Client: The surface that matters here is the one our nanobody covers on a Nif11 domain-containing protein from Rubrobacteraceae: helices joined by short loops. Here are the two sequences, each numbered straight along its chain.
Target: MERQEGTGGYRRDEALMAVARLSISDADFLRGMKRDPASTLWQYGFALSPQEMREAEDFLGNRRDAGDDDIREDLEREIRASAERRIWNN
Starting nanobody: QVQLVETGGGLVQAGGSLRLSCAASGSTSSILMVGWFRQAPGKEREFVATITVAEGYTYYADSVKGRFTISRDNGKNMVYLQMHSLKPEDTAIYYCAARLEGYYSPDDKNLYWGQGTQVTVSS

This is the structural model for those sequences.
Amino acid sequence: MERQEGTGGYRRDEALMAVARLSISDADFLRGMKRDPASTLWQYGFALSPQEMREAEDFLGNRRDAGDDDIREDLEREIRASAERRIWNN
Amino acid sequence: QVQLVETGGGLVQAGGSLRLSCAASGSTSSILMVGWFRQAPGKEREFVATITVAEGYTYYADSVKGRFTISRDNGKNMVYLQMHSLKPEDTAIYYCAARLEGYYSPDDKNLYWGQGTQVTVSS
């Protein structure tokens, strides 16, 4: 089911990208996601599917020893790659 | 505006079960997600579980996984926390909270809390 902003719906395929973008721009959000993703997503009002949550947790778990700047660089690459795939593959 | 009222708290023996209810009223069409939190004496409030209203996705704190289940009714105005295998460590005031759609900041203006219901688990 699809949710739209302001009218009770929202495009579901954008939720994980919004989380990624906020992780890049908000250090407190990134630290929260590394510590307790479910609590942090609730605190900021993000609704992820179980698959999206697993993707986010796997991404951060594979990088638990990385510095924040390295994580942000990886997120930038993922955002760019995902946007290219969305436009041309769907 | 959203108003939340918790019911179902009480005294229960360890190993027992309780079901908490959270009734939402007011401008409920904007609720994105509902969560349960708890606060034991002398401790900070901690996350327990959340459910997304439109999709029904659920998430749990590690300390309650497998023991607690959050759910909602067909009308989406009632949210439940079914608690099984209760431990003395679960003793706390339990709060339900609602977050409204369209907010990405940890801003209390889009966050509504109930008054809380006491759960006491005796050994």
């Amino acid at each position: 089911m699809e949710r739209q902003e302001g009218t009770g719906g929202y495009r579901r395929d954008e939720a994980l990208m919004a989380v990624a973008r906020l992780s890049i721009s908000d250090a407190d959000f990134l630290r929260g996601m590394k510590r307790d993703p479910a609590s942090t997503l609730w605190q900021y009002g993000f609704a992820l599917s179980p698959q999206e949550m697993r993707e986010a947790e796997d991404f951060l778990g594979n990088r638990r020893d990385a510095g924040d700047d390295d994580i942000r660089e990886d997120l930038e690459r993922e955002i760019r790659a995902s946007a290219e795939r969305r436009i041309w593959n769907n | 505006q959203v108003q939340l009222v918790e019911t179902g708290g009480g005294l229960v023996q360890a190993g027992g079960s309780l079901r908490l209810s959270c009734a939402a009223s007011g401008s409920t069409s904007s609720i994105l997600m509902v969560g349960w939190f708890r606060q034991a004496p002398g401790k900070e409030r901690e996350f327990v579980a959340t459910i997304t209203v439109a999709e029904g996705y659920t998430y749990y704190a590690d300390s309650v996984k497998g023991r607690f289940t959050i759910s909602r009714d067909n009308g989406k105005n009632m949210v439940y926390l079914q608690m099984h295998s209760l431990k003395p460590e679960d003793t706390a005031i339990y709060y339900c909270a609602a977050r409204l759609e369209g907010y990405y900041s940890p801003d209390d203006k889009n966050l509504y809390w109930g008054q809380g219901t006491q759960v006491t688990v005796s050994s």
What does the binder meet there?

Consultant: Mostly greasy and aromatic surface. The target's Trp42 sits on a helix, with Gln43 and Tyr44 beside it; a loop from Gly45 to Ser49 follows, then Pro50 and Met53. In the starting model, the binder's Met33, Thr50, Ala97, Arg99 and Leu111 gather on Trp42, while its Tyr57 and Tyr59 cover the stretch from Leu48 to Met53. Treat every structure and verdict we discuss as a model's computed opinion, not a laboratory measurement. Each step modifies the incumbent, meaning the best design so far.

Client: First step: glycine in place of Leu32, threonine in place of Ser105, arginine in place of Pro106 and isoleucine in place of Leu111. Would that be expected to raise or lower binding to the target?

Consultant: Raise it, most likely, so all four swaps are carried forward. In CDR1, Leu32 gives up its packing on the target's Gly45, and Gly32 finds no lasting partner. The other three are in CDR3: residue 105 still only grazes Gln43 and Tyr44, Arg106 keeps the packing on Tyr44, and Ile111 keeps Trp42. Arginine's longer side chain may suit Tyr44 better than proline, but the four swaps can't be separated.

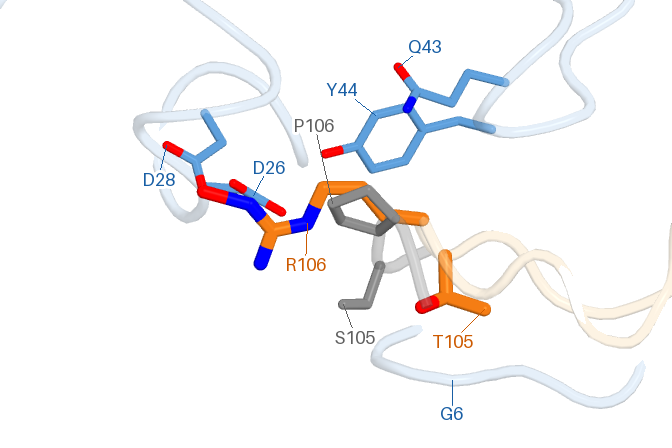
Close-up of arginine in place of Pro106 and threonine in place of Ser105, old side chains gray, new ones orange, and target residues, including Gln43 and Tyr44, blue. In every panel, a dashed line is a polar contact in that particular model; the description keeps to bonds found in a majority of the models.

Client: Next, aspartate in place of Tyr57, glutamate in place of Tyr103, leucine in place of Tyr104 and valine in place of Arg106. Does this cost us anything in binding?

Consultant: Yes, a large predicted loss; the incumbent stays. Its Tyr57, in CDR2, packs on the target's Ala47 through Pro50. In CDR3, Tyr104 packs on Arg3, Tyr10, Gly45 and Phe46 and hydrogen-bonds to Arg3, and Arg106 lies on Tyr44. The variant has no reliable modelled placement. One likely factor is the small, charged Asp57 replacing an aromatic ring on a mostly nonpolar patch.

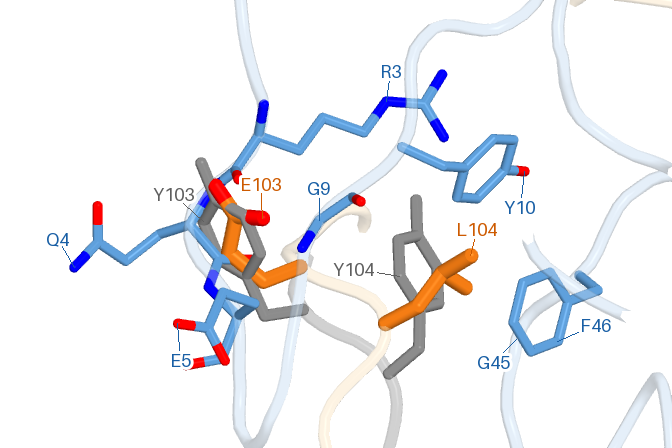
Close-up of leucine in place of Tyr104 and glutamate in place of Tyr103, laid onto the earlier design's pose, near target Arg3, Tyr10 and Phe46.

Client: Should isoleucine in place of Met33, serine in place of Ala54 and arginine in place of Glu101 go into the affinity-maturation round?

Consultant: No; together they are predicted to undermine binding badly, and none is kept. Yet the contacts look healthy. Ile33 still packs on the target's Trp42 and Gly45, Ser54 touches nothing, as Ala54 did, and Arg101 now packs on Glu5, an oppositely charged partner. Thr50 gains Trp42, while Tyr57 loses Ala47. That one lost contact hardly accounts for so large a drop, so the cause stays open.

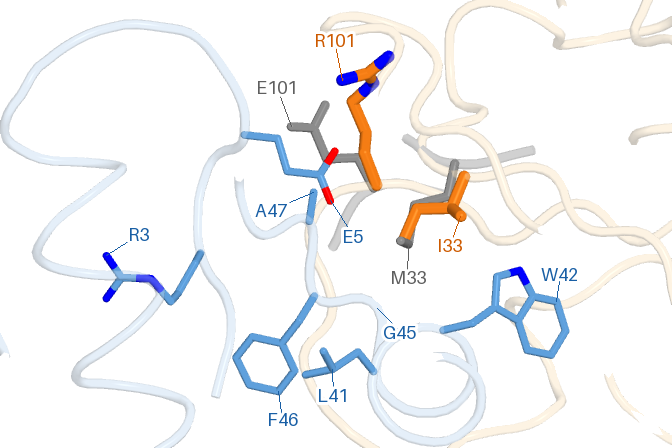
Close-up of isoleucine in place of Met33 and arginine in place of Glu101, with target Glu5, Trp42 and Gly45.

Client: Now arginine in place of Glu55, aspartate in place of Tyr59, serine in place of Ala97 and phenylalanine in place of Tyr103. Better or worse than the incumbent?

Consultant: Much worse, by prediction, so the incumbent is unchanged. Its Glu55 packs on the target's Arg12, and its Tyr59 packs on Ala38, Leu41 and Met53 while its side chain hydrogen-bonds to the backbone of Leu48. Ala97 sits on Trp42; Tyr103 merely grazes Glu5. No trustworthy pose emerges for the variant. Arg55 would set positive against positive at Arg12, which probably hurts, though it shares the blame with three other swaps.

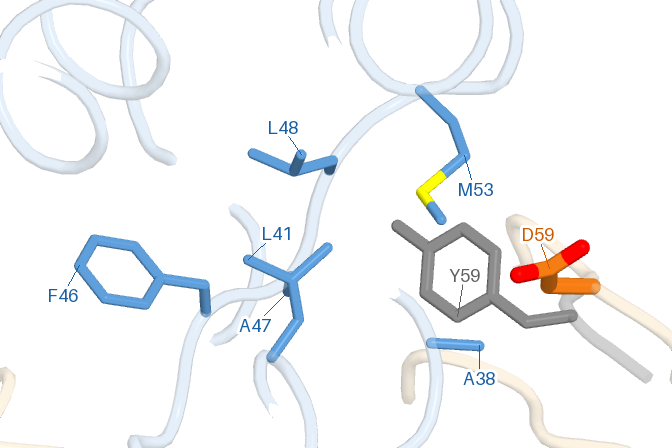
Close-up of aspartate in place of Tyr59, with target Ala38, Leu41, Leu48 and Met53.

Client: Briefly: isoleucine in place of Met33, tryptophan in place of Arg99, methionine in place of Tyr104 and tryptophan in place of Arg106, and binding?

Consultant: Severely impaired, according to the prediction; nothing is carried over. The incumbent's Arg99 packs on the target's Trp42, Tyr44 and Gly45, and its side chain hydrogen-bonds to the backbone of Trp42 and Gln43. Met33 shares Trp42, Tyr104 holds Arg3 and Phe46, and Arg106 covers Tyr44. The model can't seat the variant with any assurance. Two bulky, uncharged tryptophans replacing flexible arginines may be part of the problem.

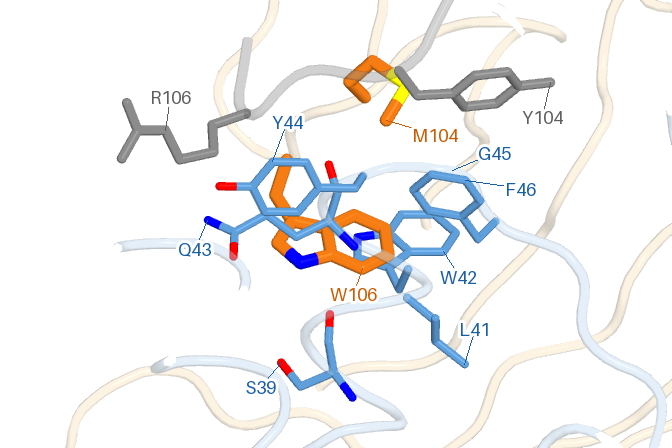
Close-up of methionine in place of Tyr104 and tryptophan in place of Arg106, laid onto the earlier design's pose, near target Tyr44, Gly45 and Phe46.

Client: Had the designers chosen valine in place of Gly35, phenylalanine in place of Tyr57 and tryptophan in place of Tyr104, would the binder have held on more firmly?

Consultant: No, less firmly, the prediction says, and the incumbent stands. There are gains: Val35 and the binder's own Trp113 now pack on the target's Trp42, and Trp104 reaches Ala15 and Ala18 while keeping Tyr10 and Phe46. But Trp104 loses the hydrogen bond and packing at Arg3, and Phe57 loses Ala47. The lost polar contact may outweigh the added bulk, but no single swap can be blamed.

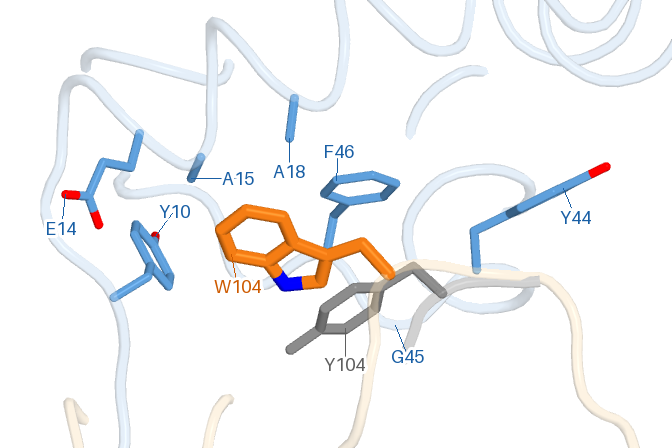
Close-up of tryptophan in place of Tyr104, with target Tyr10, Ala15, Ala18 and Phe46.

Client: Take serine in place of Ala54 by itself. Relative to the incumbent, would it be expected to raise or lower binding?

Consultant: Neither; it would likely leave binding about the same, and the incumbent keeps Ala54. This CDR2 position has no steady contact with the target before or after. A small residue replaces another small one away from the interface, which fits the flat result.

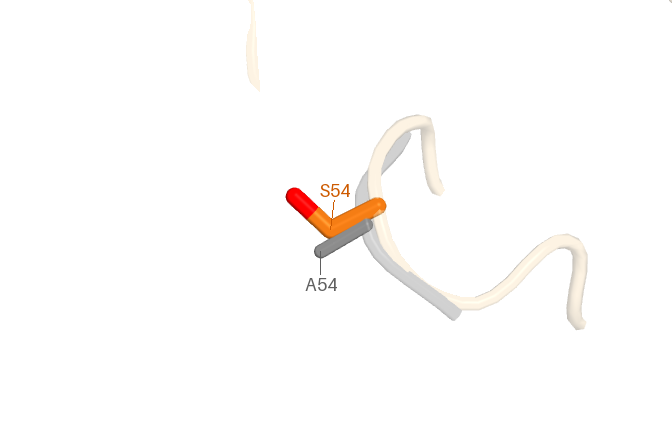
Close-up of serine in place of Ala54, with no target residue near enough to be drawn.

Client: Does leucine in place of Gly35, valine in place of Tyr57 and isoleucine in place of Tyr103 cost us any binding?

Consultant: Yes, a great deal is predicted to be lost, and the incumbent remains. Its Gly35 lightly touches the target's Trp42, Tyr57 spreads over Ala47 to Pro50, and Tyr103 brushes Glu5. The variant's pose is too uncertain to read. Val57 is much smaller than tyrosine and lacks its ring, so it probably covers less of that patch, while Leu35 adds bulk beside Trp42.

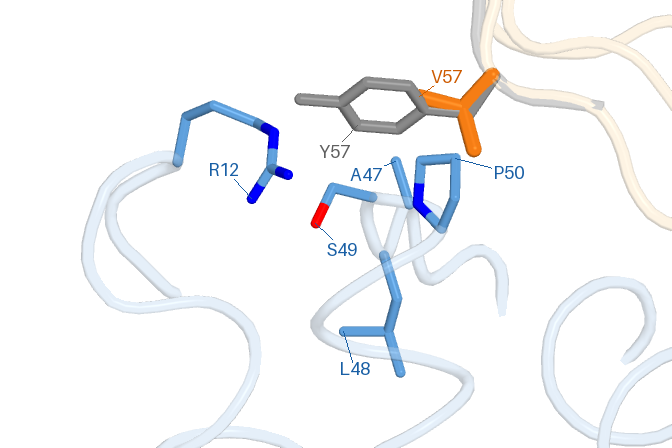
Close-up of valine in place of Tyr57, laid onto the earlier design's pose, near target Ala47, Leu48, Ser49 and Pro50.

Client: Should tyrosine in place of Ala98, tyrosine in place of Arg99, tryptophan in place of Tyr104 and tryptophan in place of Thr105 go into the affinity-maturation round?

Consultant: No; this set looks strongly damaging in the prediction, and all four are dropped. In the incumbent, Ala98 skims the target's Trp42, Arg99 packs there and hydrogen-bonds to backbone, Tyr104 engages Arg3 and Phe46, and Thr105 lightly meets Gln43 and Tyr44. The variant yields no dependable interface. Three of the swaps enlarge the side chain, so crowding in CDR3 is a reasonable suspicion.

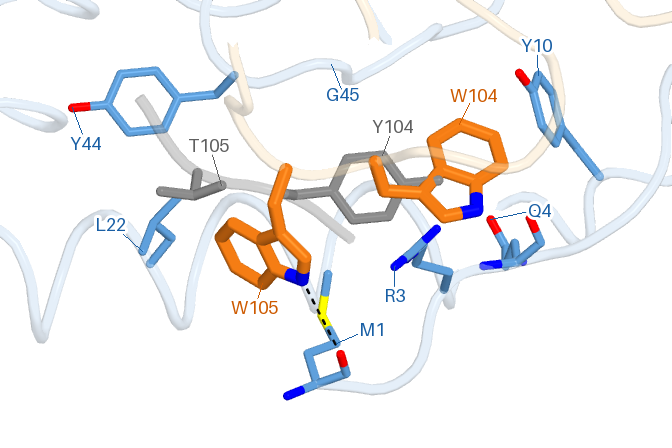
Close-up of tryptophan in place of Tyr104 and in place of Thr105, with target Arg3, Tyr10, Tyr44 and Gly45.

Client: A single swap: phenylalanine in place of Ile111. Does it leave the binder better or worse off than the incumbent?

Consultant: Worse, by prediction, so Ile111 stays. Curiously, the contacts grow. Phe111 keeps the target's Trp42 and adds Gln43; Met33 gains Ala47, Thr50 gains Trp42 and Arg99 gains Gln43. More contact doesn't mean better predicted binding here. The larger aromatic ring may fit less comfortably than isoleucine, but the contact list doesn't show why.

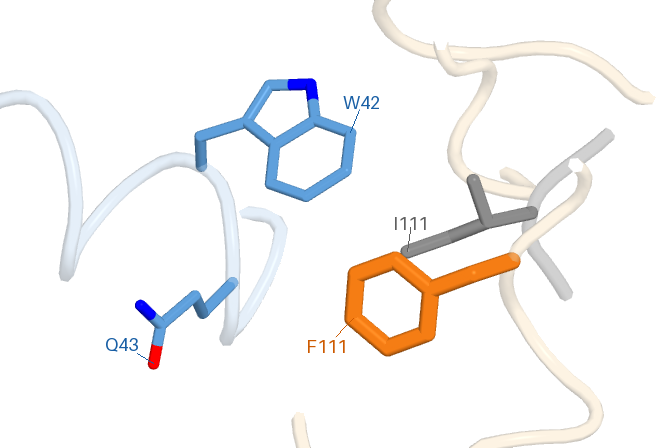
Close-up of phenylalanine in place of Ile111, with target Trp42 and Gln43.

Client: Briefly: leucine in place of Gly32, arginine in place of Glu101 and glutamate in place of Asp108, and binding?

Consultant: Improved, the model predicts, so all three join the incumbent. Position 32 is leucine again, as at the start, and now packs on the target's Gly45 and Ala47. Neither Arg101 nor Glu108 makes a steady contact. The whole pose shifts: Met33 reaches Ala47, and Thr50 packs on and hydrogen-bonds to Trp42, while Tyr57 leaves Ala47, Arg99 leaves Tyr44 and Tyr104 leaves Tyr10. The added nonpolar contact from Leu32 plausibly helps, but the swaps were not tested apart.

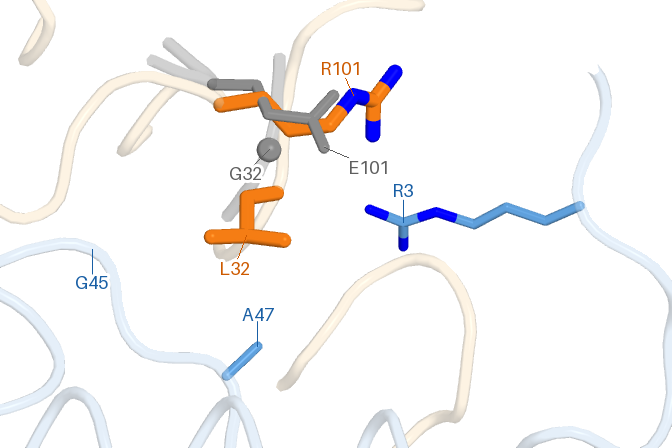
Close-up of leucine in place of Gly32 and arginine in place of Glu101, with target Arg3, Gly45 and Ala47.

Client: Had the designers chosen proline in place of Tyr103 alone, would the binder have held on more firmly?

Consultant: Yes, more firmly, by prediction, and Pro103 is carried forward. The contacts don't reveal why: this CDR3 residue only skims the target's Tyr44, both as tyrosine and as proline. What can be said is that the tyrosine's ring and hydroxyl had little to do at the interface, so little contact was at stake in removing them.

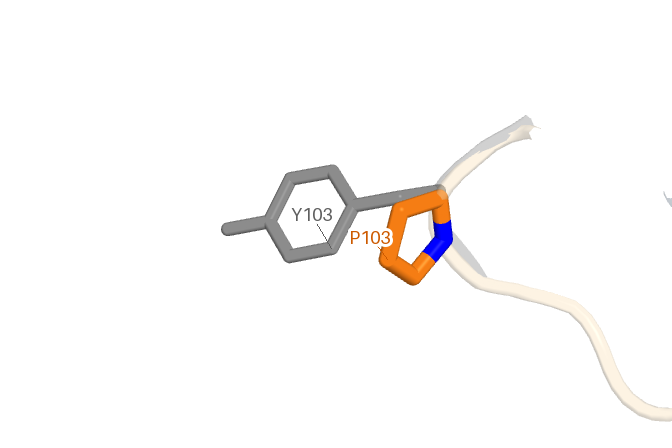
Close-up of proline in place of Tyr103, with no target residue near enough to be drawn.

Client: Then histidine in place of Leu32, arginine in place of Tyr57, valine in place of Ala97 and glycine in place of Arg106. Would these be expected to strengthen binding or weaken it?

Consultant: Weaken it, most likely, and by a wide margin; the incumbent holds. Its Tyr57 now hydrogen-bonds to the target's Arg12 and packs on Leu48, Ser49 and Pro50. Leu32 covers Gly45 and Ala47, Ala97 meets Trp42, and Arg106 meets Tyr44. The modelled complex can't be trusted for the variant. Arg57 would probably repel Arg12, and Gly106 has no side chain to lay on Tyr44, but the swaps came as a set.

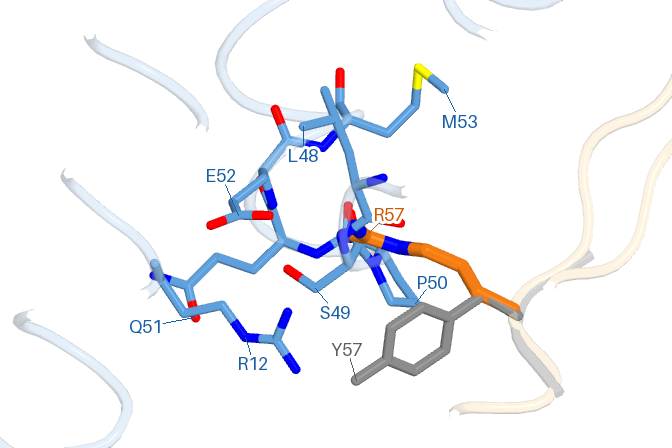
Close-up of arginine in place of Tyr57, laid onto the earlier design's pose, near target Arg12, Leu48, Ser49 and Pro50.

Client: Does glutamine in place of Arg99, arginine in place of Tyr104 and histidine in place of Thr105 cost us anything?

Consultant: Yes, a heavy predicted loss, and none is kept. Gln99 does rather well, still packing on the target's Trp42 and Gly45 and hydrogen-bonding to nearby backbone. Arg104, however, gives up Ala18, Gly45 and Phe46 for glancing contact with Leu22 and Tyr44, and His105 loses the backbone-to-backbone hydrogen bond with Tyr44. Leu32 and Tyr59 each lose a contact too. Replacing an aromatic ring with a charged chain near Phe46 is a likely contributor.

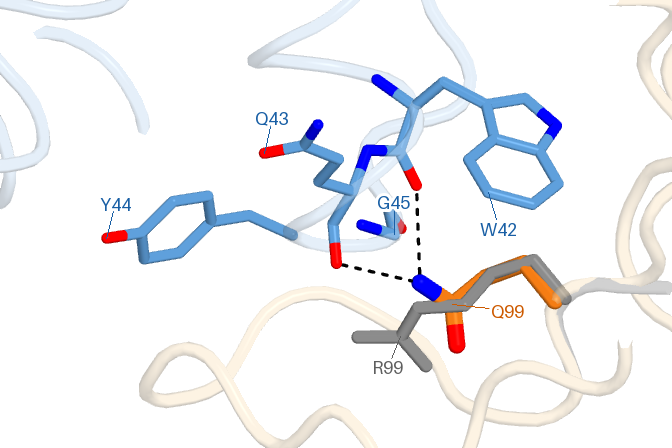
Close-up of glutamine in place of Arg99, with target Trp42, Gln43, Tyr44 and Gly45.

Client: Should proline in place of Leu32, leucine in place of Tyr59, arginine in place of Tyr104 and glycine in place of Arg106 enter the affinity-maturation round?

Consultant: No; the set is predicted to undermine binding, so the incumbent stays. Pro32 loses the target's Gly45 and Ala47. Leu59 packs on Ala38 and Met53 but, lacking a hydroxyl, can't keep the side-chain hydrogen bonds to the backbone of Leu48 and Ser49. Arg104 retains only Phe46. Gly106 swaps packing on Tyr44 for a backbone hydrogen bond to Gln43. Arg99 gains Tyr44, and Tyr57 loses Leu48. The losses probably outweigh the gains.

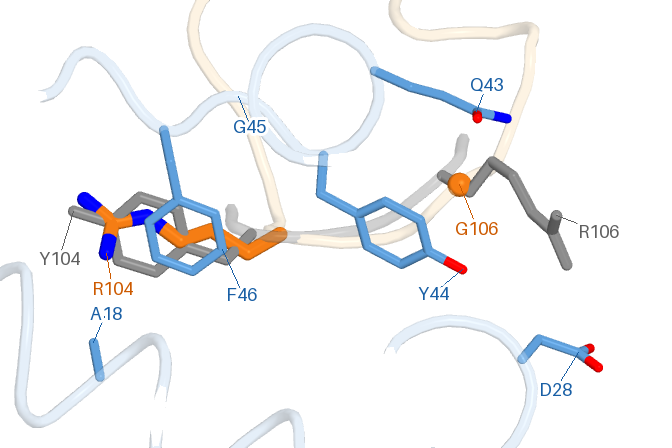
Close-up of arginine in place of Tyr104 and glycine in place of Arg106, with target Ala18, Gln43, Tyr44 and Phe46.

Client: And phenylalanine in place of Leu32, histidine in place of Gly35 and arginine in place of Tyr104: better or worse?

Consultant: Far worse, as predicted, and nothing changes in the incumbent. There, Leu32 packs on the target's Gly45 and Ala47, Gly35 just meets Trp42, and Tyr104 covers Ala18, Gly45 and Phe46. The variant has no well-defined modelled interface. Phe32 and His35 are both larger than what they replace, so crowding in CDR1 may contribute, alongside the loss of the ring at 104.

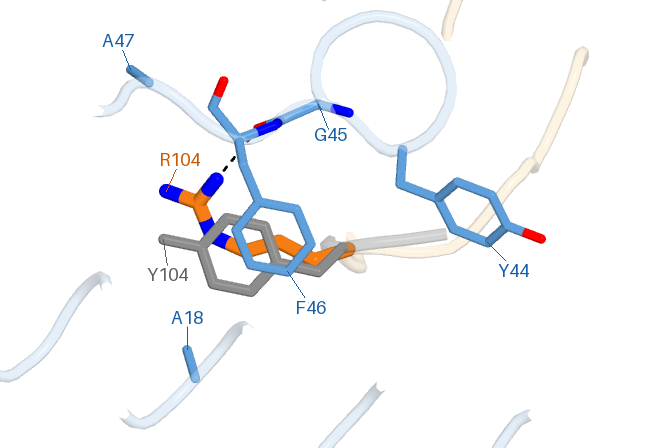
Close-up of arginine in place of Tyr104, with target Ala18, Tyr44, Gly45 and Phe46.

Client: Briefly: tyrosine in place of Met33, phenylalanine in place of Val34, glycine in place of Tyr57 and glycine in place of Tyr104, and binding?

Consultant: Badly impaired, in the model's view; the incumbent stands. Its Met33 packs on the target's Trp42, Gly45, Phe46 and Ala47, with Val34 lightly touching Trp42. The variant's placement is unresolved. Turning Tyr57 and Tyr104 into glycine strips two large side chains from the interface, probably a serious loss, though the CDR1 swaps may matter as well.

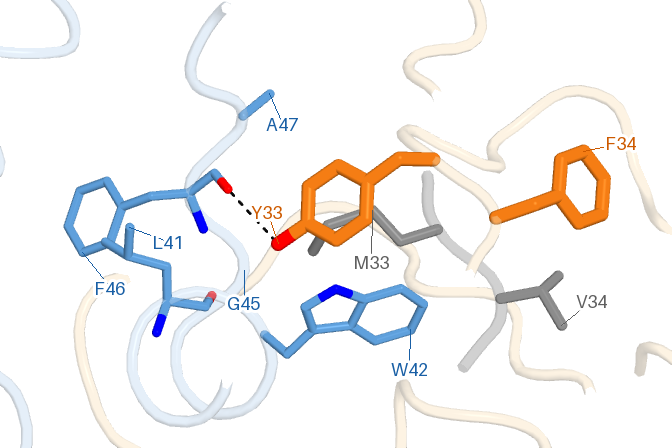
Close-up of tyrosine in place of Met33 and phenylalanine in place of Val34, with target Trp42, Gly45, Phe46 and Ala47.

Client: Had the designers chosen only phenylalanine in place of Met33, would the grip be firmer?

Consultant: No, much less firm, by prediction, so Met33 stays. Phe33 touches the same four target residues, Trp42, Gly45, Phe46 and Ala47; the one recorded loss is Thr52's packing on Ala47. That seems too little to explain the size of the drop. A rigid ring may fit worse than methionine's flexible chain, but that is a guess.

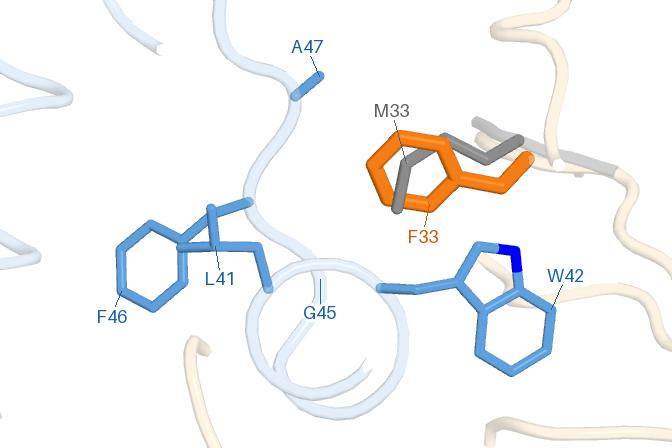
Close-up of phenylalanine in place of Met33, with target Trp42, Gly45, Phe46 and Ala47.

Client: So which design comes out on top?

Consultant: The one that took in Pro103, predicted to be far better than the start, with moderate confidence in its interface. It differs from the start by Arg101, Pro103, Thr105, Arg106, Glu108 and Ile111.
Best design: QVQLVETGGGLVQAGGSLRLSCAASGSTSSILMVGWFRQAPGKEREFVATITVAEGYTYYADSVKGRFTISRDNGKNMVYLQMHSLKPEDTAIYYCAARLRGPYTRDEKNIYWGQGTQVTVSS

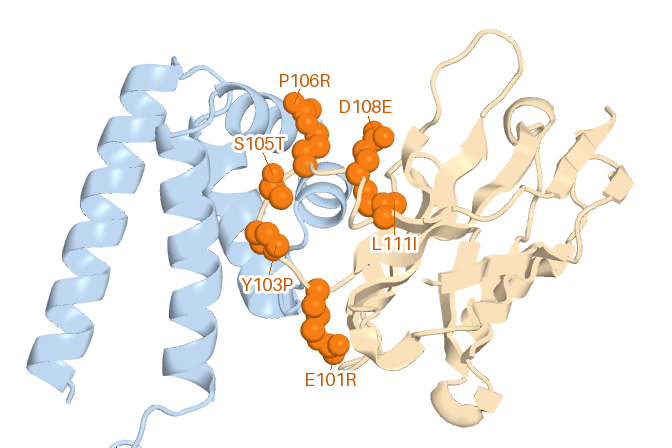
The whole final complex, target pale blue and binder pale orange, with side chains that differ from the start as orange spheres.

Client: What does this target want from a binder?

Consultant: The predictions favor a snug, largely nonpolar cover over the target's Trp42, with tyrosines on either side. Keep methionine at 33: phenylalanine alone is predicted to be far worse, and isoleucine and tyrosine appear only in failing sets. Keep a branched aliphatic residue at 111, where phenylalanine alone does worse. Small residues at 35 and 97 look prudent, since every set that changes them fails.

Tyrosine is favored at 57, 59 and 104, for ring packing plus hydrogen bonding; every replacement tried falls in a losing set, so the case is consistent but not isolated. Arginine at 99 and 106 has similar support, spanning Trp42 to Tyr44. Leucine at 32 adds contact with Gly45 and Ala47, yet glycine there also sat in a winning set.

Away from the main contacts, proline at 103 is favored on its own evidence, serine at 54 is neutral, and arginine at 101 appears in both a losing and a winning set. Avoid positive charge facing the target's Arg12, and be wary of extra bulk around Trp42. Above all, don't judge by contacts alone: some swaps that keep or even add them are still predicted to bind worse.